# Designing a nanobody against an archaeal DUF2283 protein

Target, a DUF2283 domain-containing protein from Archaea (possibly one domain of it): MVKNYKFDYHHEVDSLFLYKKNGKSKGSVELGDLVFDFDYRLNLVGMQILNASSFIEEVSGEADVKELLKNLKKCEVKQTTNKNLMIIHITLTGIKKVQIPLTLPNIKYKSPSLAYA

Starting nanobody, numbered sequentially rather than by an antibody scheme: QVQLQESGGGLVQAGGSLKLSCTASGLVSNIQVEGWFRQIARKKREFVASINVSGGKTNYLDSVKGRFIISRDDAKNTLYLQMNSLKPEDTAVYYCAALVFTKGEYYFPTELYWGQGTQVTVSS

Every structure and outcome here is a computed prediction, and none rests on measurement.

## Polar contacts in CDR2 and CDR3

In the binder's CDR2, Asn52 and Ser54 hydrogen-bond to target Asp33 and Glu30, respectively. Should changing Asn52 to Leu and Ser54 to Ile make binding worse than in the starting design?

Result: Yes, it is predicted to be worse, so the starting design remains the current lead. The candidate has no reliable bound structure. Neither new side chain can donate a hydrogen bond to an acid, a likely cost, though their effects cannot be separated.

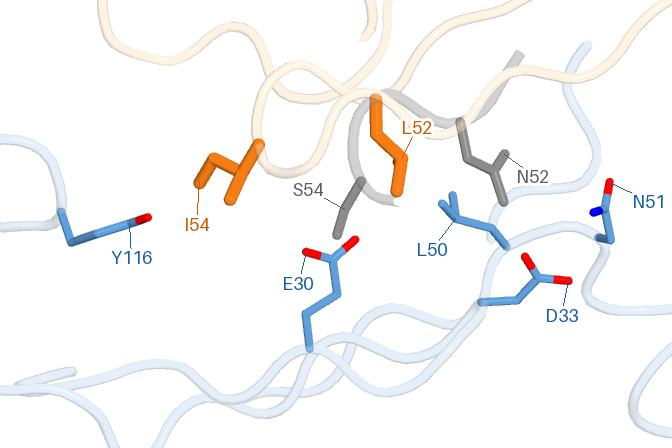
Asn52 to Leu and Ser54 to Ile near target Glu30 and Asp33, with old side chains gray, new ones orange and target residues blue. Dashes in these pictures mark polar contacts in a single prediction; only those that persist from model to model count as bonds in the text.

Binder Thr110, in CDR3, hydrogen-bonds to target Asp8 and His10 and rests against Phe17. Is binding preserved on changing Thr110 to Ala?

Result: No, predicted binding is reduced. The binder's placement becomes uncertain. Alanine lacks the hydroxyl and some of the bulk, which suggests that threonine's mix of polar and nonpolar contact suits this spot.

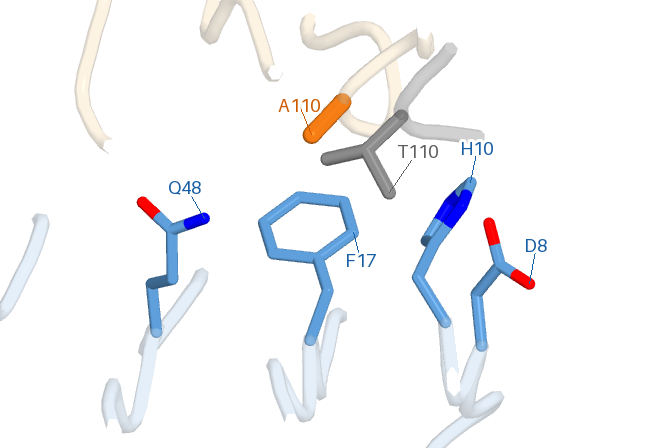
Thr110 to Ala beside target Asp8, His10 and Phe17.

Binder Asn52 hydrogen-bonds to target Asp33. Does the binder bind better with Asn52 to Asp alone?

Result: No, it is expected to bind worse. No dependable complex emerges. Aspartate has a similar shape but puts a negative charge beside another. Like leucine, it lacks the amide donor that Asp33 probably needs.

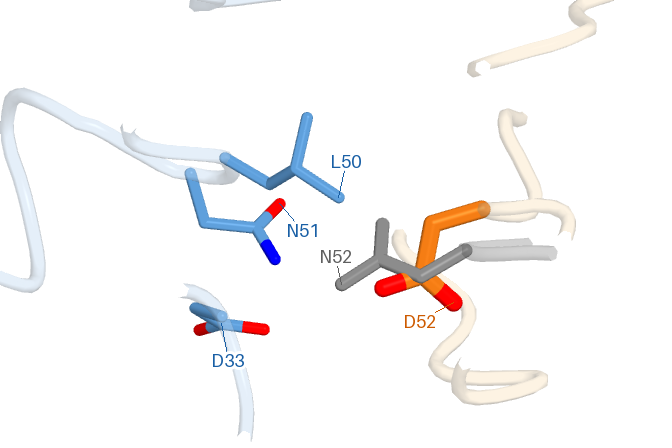
Asn52 to Asp near target Asp33, Leu50 and Asn51.

Binder Lys57, in CDR2, forms a salt bridge with target Asp33, while Lys103, in CDR3, only grazes target Asp37. Gain, loss or no change from Lys57 to Arg with Lys103 to Arg?

Result: A predicted gain, and the current lead now carries both arginines. Arg57 keeps the bridge and also meets target Asn51. Arg103 bridges to target Asp37 and lies against Val35. Arginine's broad, flat charged group plausibly adds contact while pairing with these acids, but the credit belongs to the two changes together.

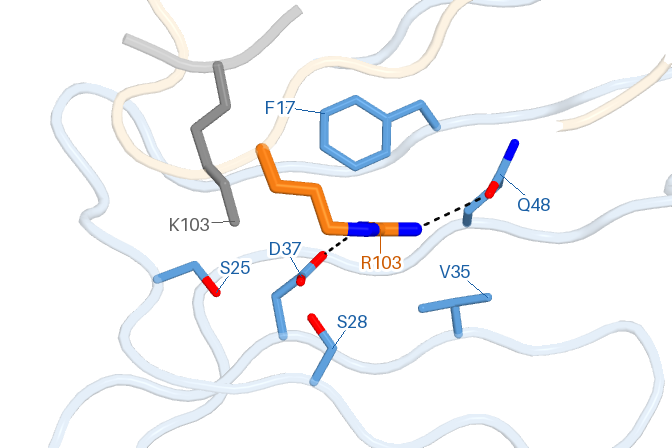
Lys103 to Arg near target Val35 and Asp37.

## CDR3 along the target's strands and loops

Binder Phe101 rests against target Phe17. Would Phe101 to Asp help or hurt?

Result: It is predicted to hurt. Asp101 makes no lasting contact, and binder Tyr106 loses target Phe17, Tyr19 and Gly23. A short, charged side chain is probably a poor partner for an aromatic ring, and the disturbance seems to spread along the loop.

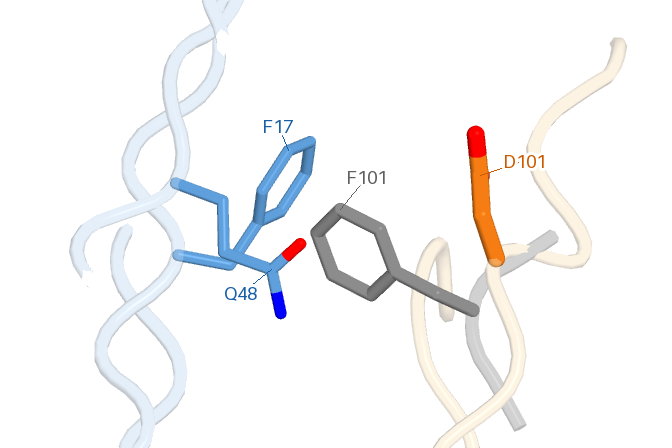
Phe101 to Asp near target Phe17 and Gln48.

In CDR3, Glu105 brushes target Gly23 and Lys24, and Leu112 sits against target Glu12 and Val13. Are Glu105 to Pro and Leu112 to Phe together a help, a hindrance or neither?

Result: A hindrance, by prediction. Pro105 stays peripheral, and Phe112 keeps only Val13. Binder Tyr107 gains target Phe17, Tyr19 and Asp37, but Arg103 loses its salt bridge, Leu99 loses target Val13 and Tyr106 loses target Phe17. Either the rigid proline or the larger ring could be shifting the loop.

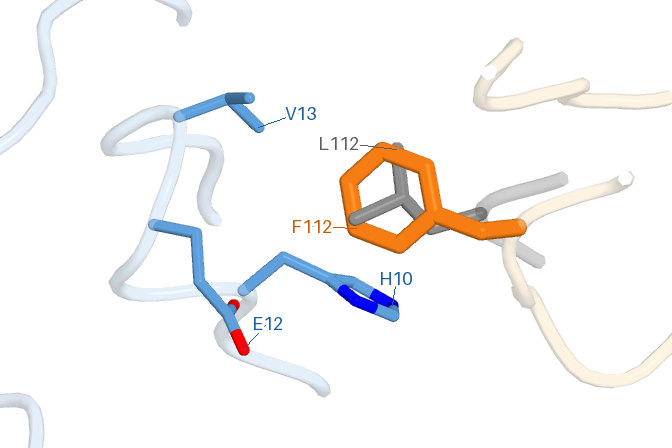
Leu112 to Phe beside target His10, Glu12 and Val13.

Binder Arg57 contacts target Asp33 and Asn51. Binder Tyr106, in CDR3, spreads over target Phe17, Tyr19, Gly23 and Val45 and hydrogen-bonds to Asp37. Should Arg57 to Lys with Tyr106 to Gly bind worse than the current lead?

Result: Yes, the prediction is worse. Lys57 keeps the salt bridge but not Asn51, and Gly106 merely skims target Lys24. Binder Asn52 and Arg103 lose target Leu50 and Val35, respectively, although Trp114 reaches target Glu12. Removing the broad ring is a plausible cause, but the lysine may contribute.

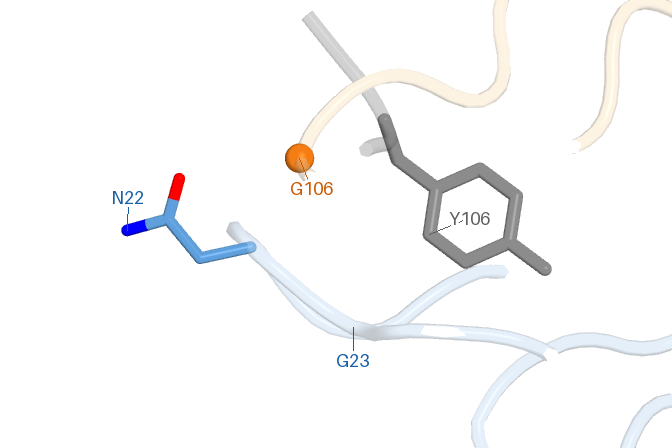
Tyr106 to Gly near target Asn22 and Gly23, with the old binder laid onto the new pose.

Binder Glu105 lightly touches target Gly23 and Lys24, and binder Leu112 meets target Glu12 and Val13. Is binding preserved with Glu105 to Leu and Leu112 to Phe?

Result: No, computed binding drops. Leu105 reaches target Asn22 and Phe112 keeps both partners, while binder Val33 loses target Leu50. These contacts do not clearly explain the drop. Both candidates with Phe112 fall behind, but each also changes position 105.

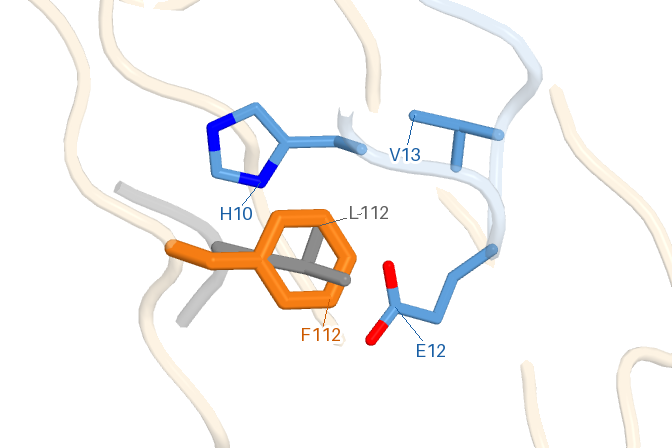
Leu112 to Phe near target His10, Glu12 and Val13.

Binder Phe101 contacts target Phe17, and nearby Gly104 skims target Gly23, Lys24 and Ser25. Does the binder bind better with Phe101 to Glu and Gly104 to Thr?

Result: No, it is predicted to bind far worse. Glu101 lies close to the like charge of target Asp37, and Thr104 holds no contact. Binder Tyr107 replaces Tyr106 against target Phe17 and Tyr19, and Arg103 loses target Val35. Repulsion and the missing ring probably both matter, as may the loss of glycine's flexibility.

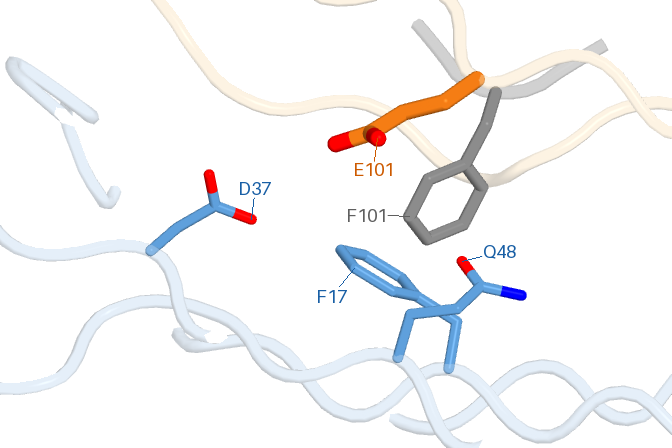
Phe101 to Glu near target Phe17, Asp37 and Gln48.

Binder Leu112 lies against target Glu12 and Val13. Gain, loss or no change from Leu112 to Gln?

Result: A large predicted loss. The complex can no longer be modelled with confidence. Glutamine is similar in size but polar, so this position probably needs a nonpolar surface for Val13 and the carbon stem of Glu12.

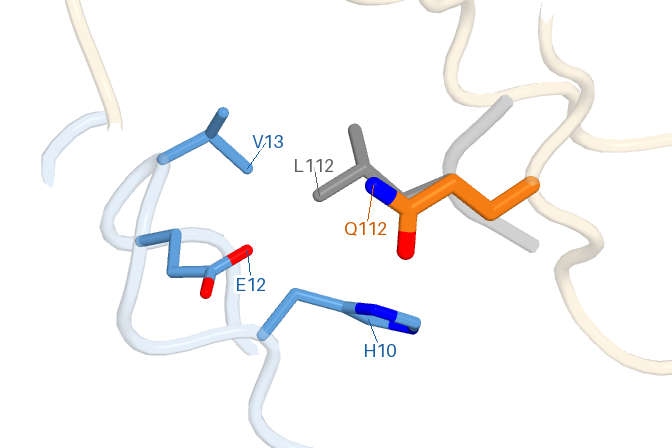
Leu112 to Gln beside target His10, Glu12 and Val13.

Binder Phe101 meets target Phe17, and binder Leu112 meets target Glu12 and Val13. Would Phe101 to Tyr with Leu112 to Lys help or hurt?

Result: The pair is expected to hurt greatly. No trustworthy binding arrangement appears. Lysine might seem a match for Glu12, but like glutamine it brings a polar end near Val13. That could account for the loss, so Tyr101 cannot be judged separately.

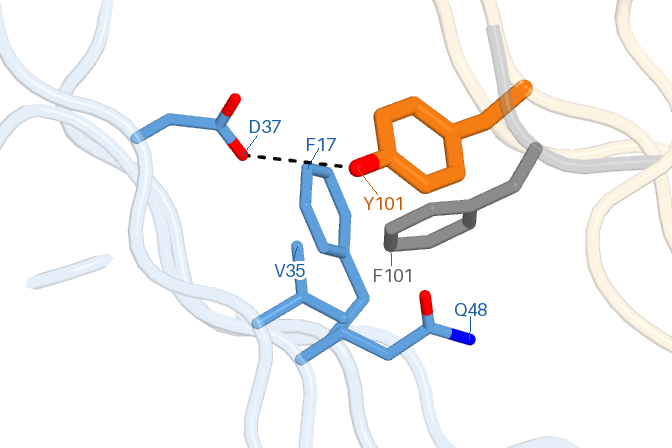
Phe101 to Tyr near target Phe17, Val35, Asp37 and Gln48.

## CDR1 and CDR2 near target Gln48 and Asn51

Binder Gln32, in CDR1, makes only glancing contact with target Gln48. Is Gln32 to Lys a help, a hindrance or neither?

Result: A predicted hindrance. Lys32 forms a salt bridge with target Glu30, but binder Arg103 loses target Val35, and Tyr106 loses target Phe17 and Tyr19. The new bridge may come at the expense of CDR3's fit.

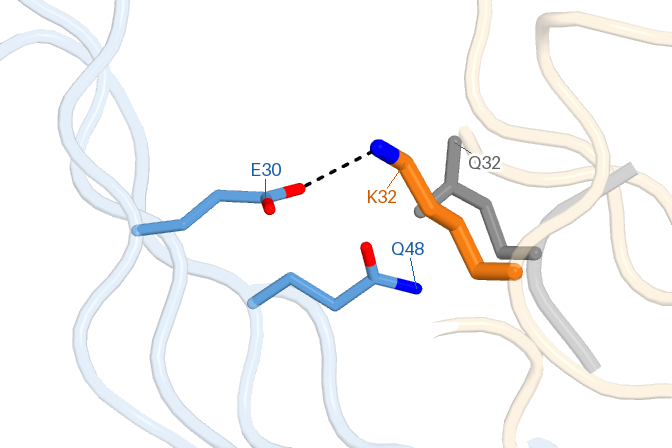
Gln32 to Lys near target Glu30 and Gln48.

Binder Asn59, in CDR2, hydrogen-bonds to target Asn51. Should Asn59 to Asp bind worse than the current lead?

Result: Yes, modelled binding is worse. Asp59 has no steady partner, which suggests the neutral amide matters. CDR3 also rearranges: Glu105 bridges to target Lys26 and Tyr107 gains target Phe17 and Ser25, while Arg103 loses target Val35 and Tyr106 loses target Phe17 and Tyr19.

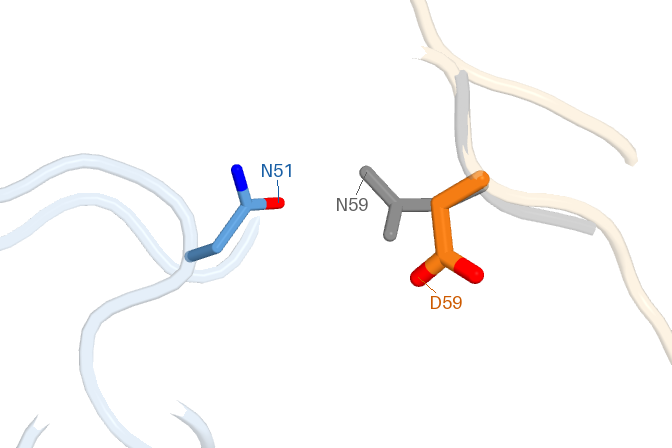
Asn59 to Asp beside target Asn51.

Binder Gln32 just reaches target Gln48. Is binding preserved with Gln32 to Val?

Result: Preserved and, in the prediction, improved, so Val32 joins the current lead. It touches target Gln48 and Leu50 only lightly, which does little to explain the gain. A compact, uncharged side chain may sit more easily here than glutamine or lysine.

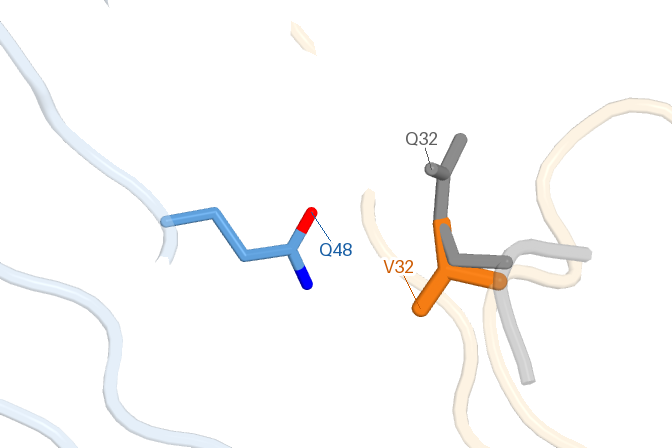
Gln32 to Val beside target Gln48.

## The nonpolar surface and its rim

Binder Val33, in CDR1, contacts target Val13 and Leu50, while Leu99, in CDR3, contacts target His10 and Val13. Does the binder bind better with Val33 to Ile and Leu99 to Val?

Result: No, predicted binding is far worse. Both positions lose Val13. Binder Asn52 also loses its hydrogen bond to target Asp33, Arg57 loses target Asn51, and Tyr106 loses target Phe17. Both side chains remain nonpolar, so exact shape appears to matter, though neither change is tested alone.

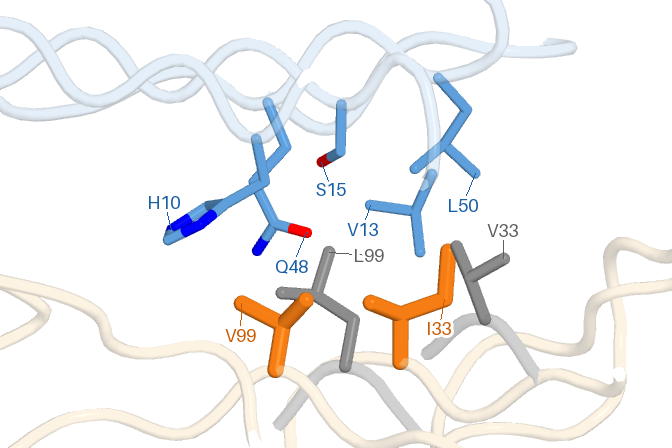
Val33 to Ile and Leu99 to Val around target His10, Val13 and Leu50.

Binder Phe101 now lies against target Phe17 and Gln48, and binder Glu105 grazes target Gly23. Gain, loss or no change from Phe101 to Leu with Glu105 to Tyr?

Result: A computed loss. Leu101 keeps only Phe17, and Tyr105 meets target Lys24. Binder Tyr106 moves to target Asn22, giving up its hydrogen bond to Asp37 and leaving Phe17 and Tyr19 to binder Tyr107. The smaller leucine or the added ring may have unsettled the loop.

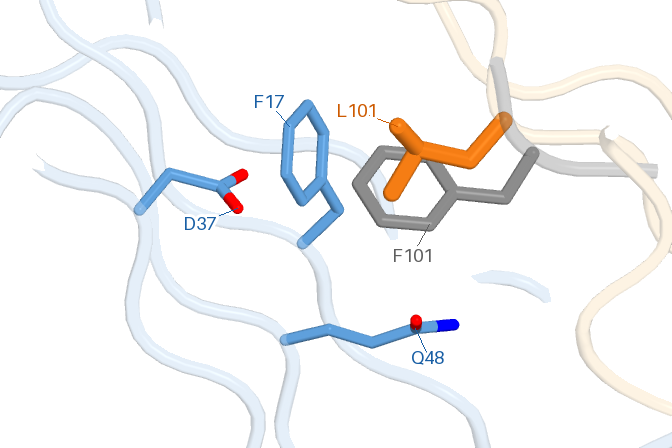
Phe101 to Leu near target Phe17, Asp37 and Gln48.

Binder Tyr106 covers target Phe17, Tyr19, Gly23, Ser25 and Val45 and hydrogen-bonds to Asp37. Would Tyr106 to Gly alone help or hurt?

Result: It is predicted to hurt. Gly106 only brushes Gly23, while binder Tyr107 moves onto target Phe17 and Val45. This patch seems to favor a ring, and the neighbor apparently compensates only in part.

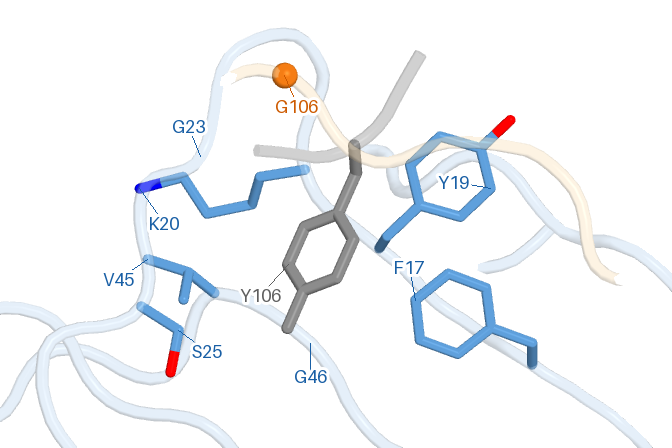
Tyr106 to Gly near target Phe17, Tyr19, Gly23 and Val45.

In the current lead, binder Ser54 only skims target Glu30, and Tyr107, in CDR3, has no lasting target contact. Are Ser54 to Arg and Tyr107 to Gly together a help, a hindrance or neither?

Result: A predicted help, and both changes are kept. Arg54 lies against Glu30, while Gly107 makes no steady contact. Binder Asn52 gains a hydrogen bond to target Asn51, and Leu99 reaches target Phe17. Binder Tyr106 gives up target Phe17, Tyr19 and its bond to Asp37, but Phe108 now meets Tyr19. Arginine may suit the acidic rim, and glycine may let CDR3 reseat with a different ring on the target. Neither change can be credited alone.

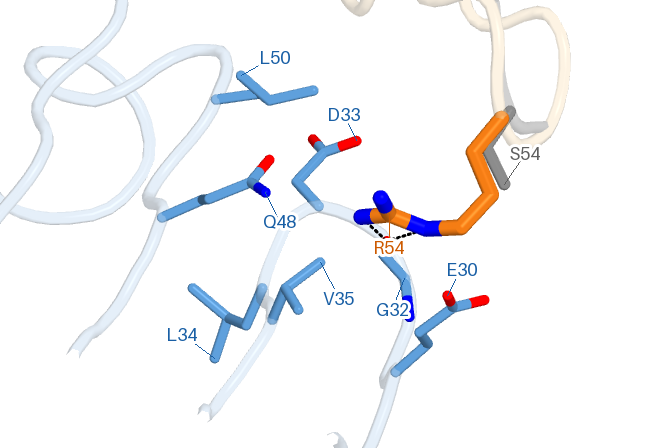
Ser54 to Arg near target Glu30, Asp33 and Val35.

## What this target wants from a binder

The best design overall carries Gln32 to Val, Ser54 to Arg, Lys57 to Arg, Lys103 to Arg and Tyr107 to Gly. It is predicted to bind far better than the starting design, with a confidently modelled interface.

Final sequence: QVQLQESGGGLVQAGGSLKLSCTASGLVSNIVVEGWFRQIARKKREFVASINVRGGRTNYLDSVKGRFIISRDDAKNTLYLQMNSLKPEDTAVYYCAALVFTRGEYGFPTELYWGQGTQVTVSS

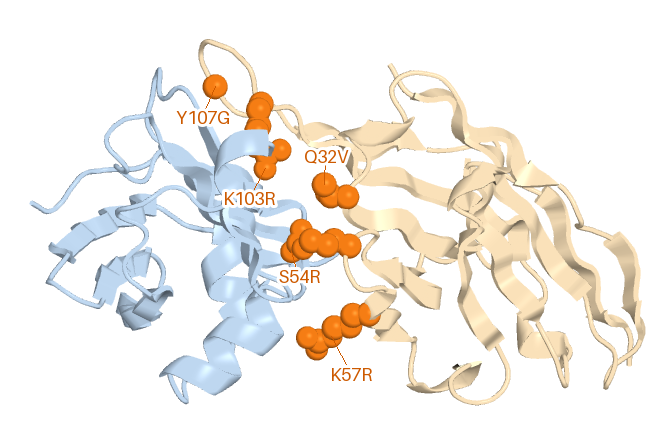
The whole final complex, with the target pale blue, the binder pale orange and side chains that differ from the start as orange spheres.

The predictions favor closely fitted nonpolar side chains over target Val13, Phe17, Leu50 and their neighbors. Binder Val33, Leu99, Phe101 and Leu112 provide them, along with framework Phe37, which is never varied. They also favor a CDR3 ring on the patch around target Tyr19 and Val45, supplied in the final design by binder Phe108.

For the target's polar groups, they favor hydrogen-bond donors and positive charge. Binder Thr110 serves target Asp8 and His10, Asn52 serves target Asp33 and Asn51, and Asn59 also bonds to Asn51. Binder arginines at 54, 57 and 103 face target Glu30, Asp33 and Asp37, respectively, though each arrives as part of a pair. Compact valine is preferred at binder position 32.

The predictions argue against acids at binder positions 52, 59 and 101, polar side chains at 112, removing the hydroxyl at 110, and reshaping 33 and 99 together. They also discourage pursuing a new salt bridge, such as the one from binder Lys32, when contacts elsewhere are lost with it.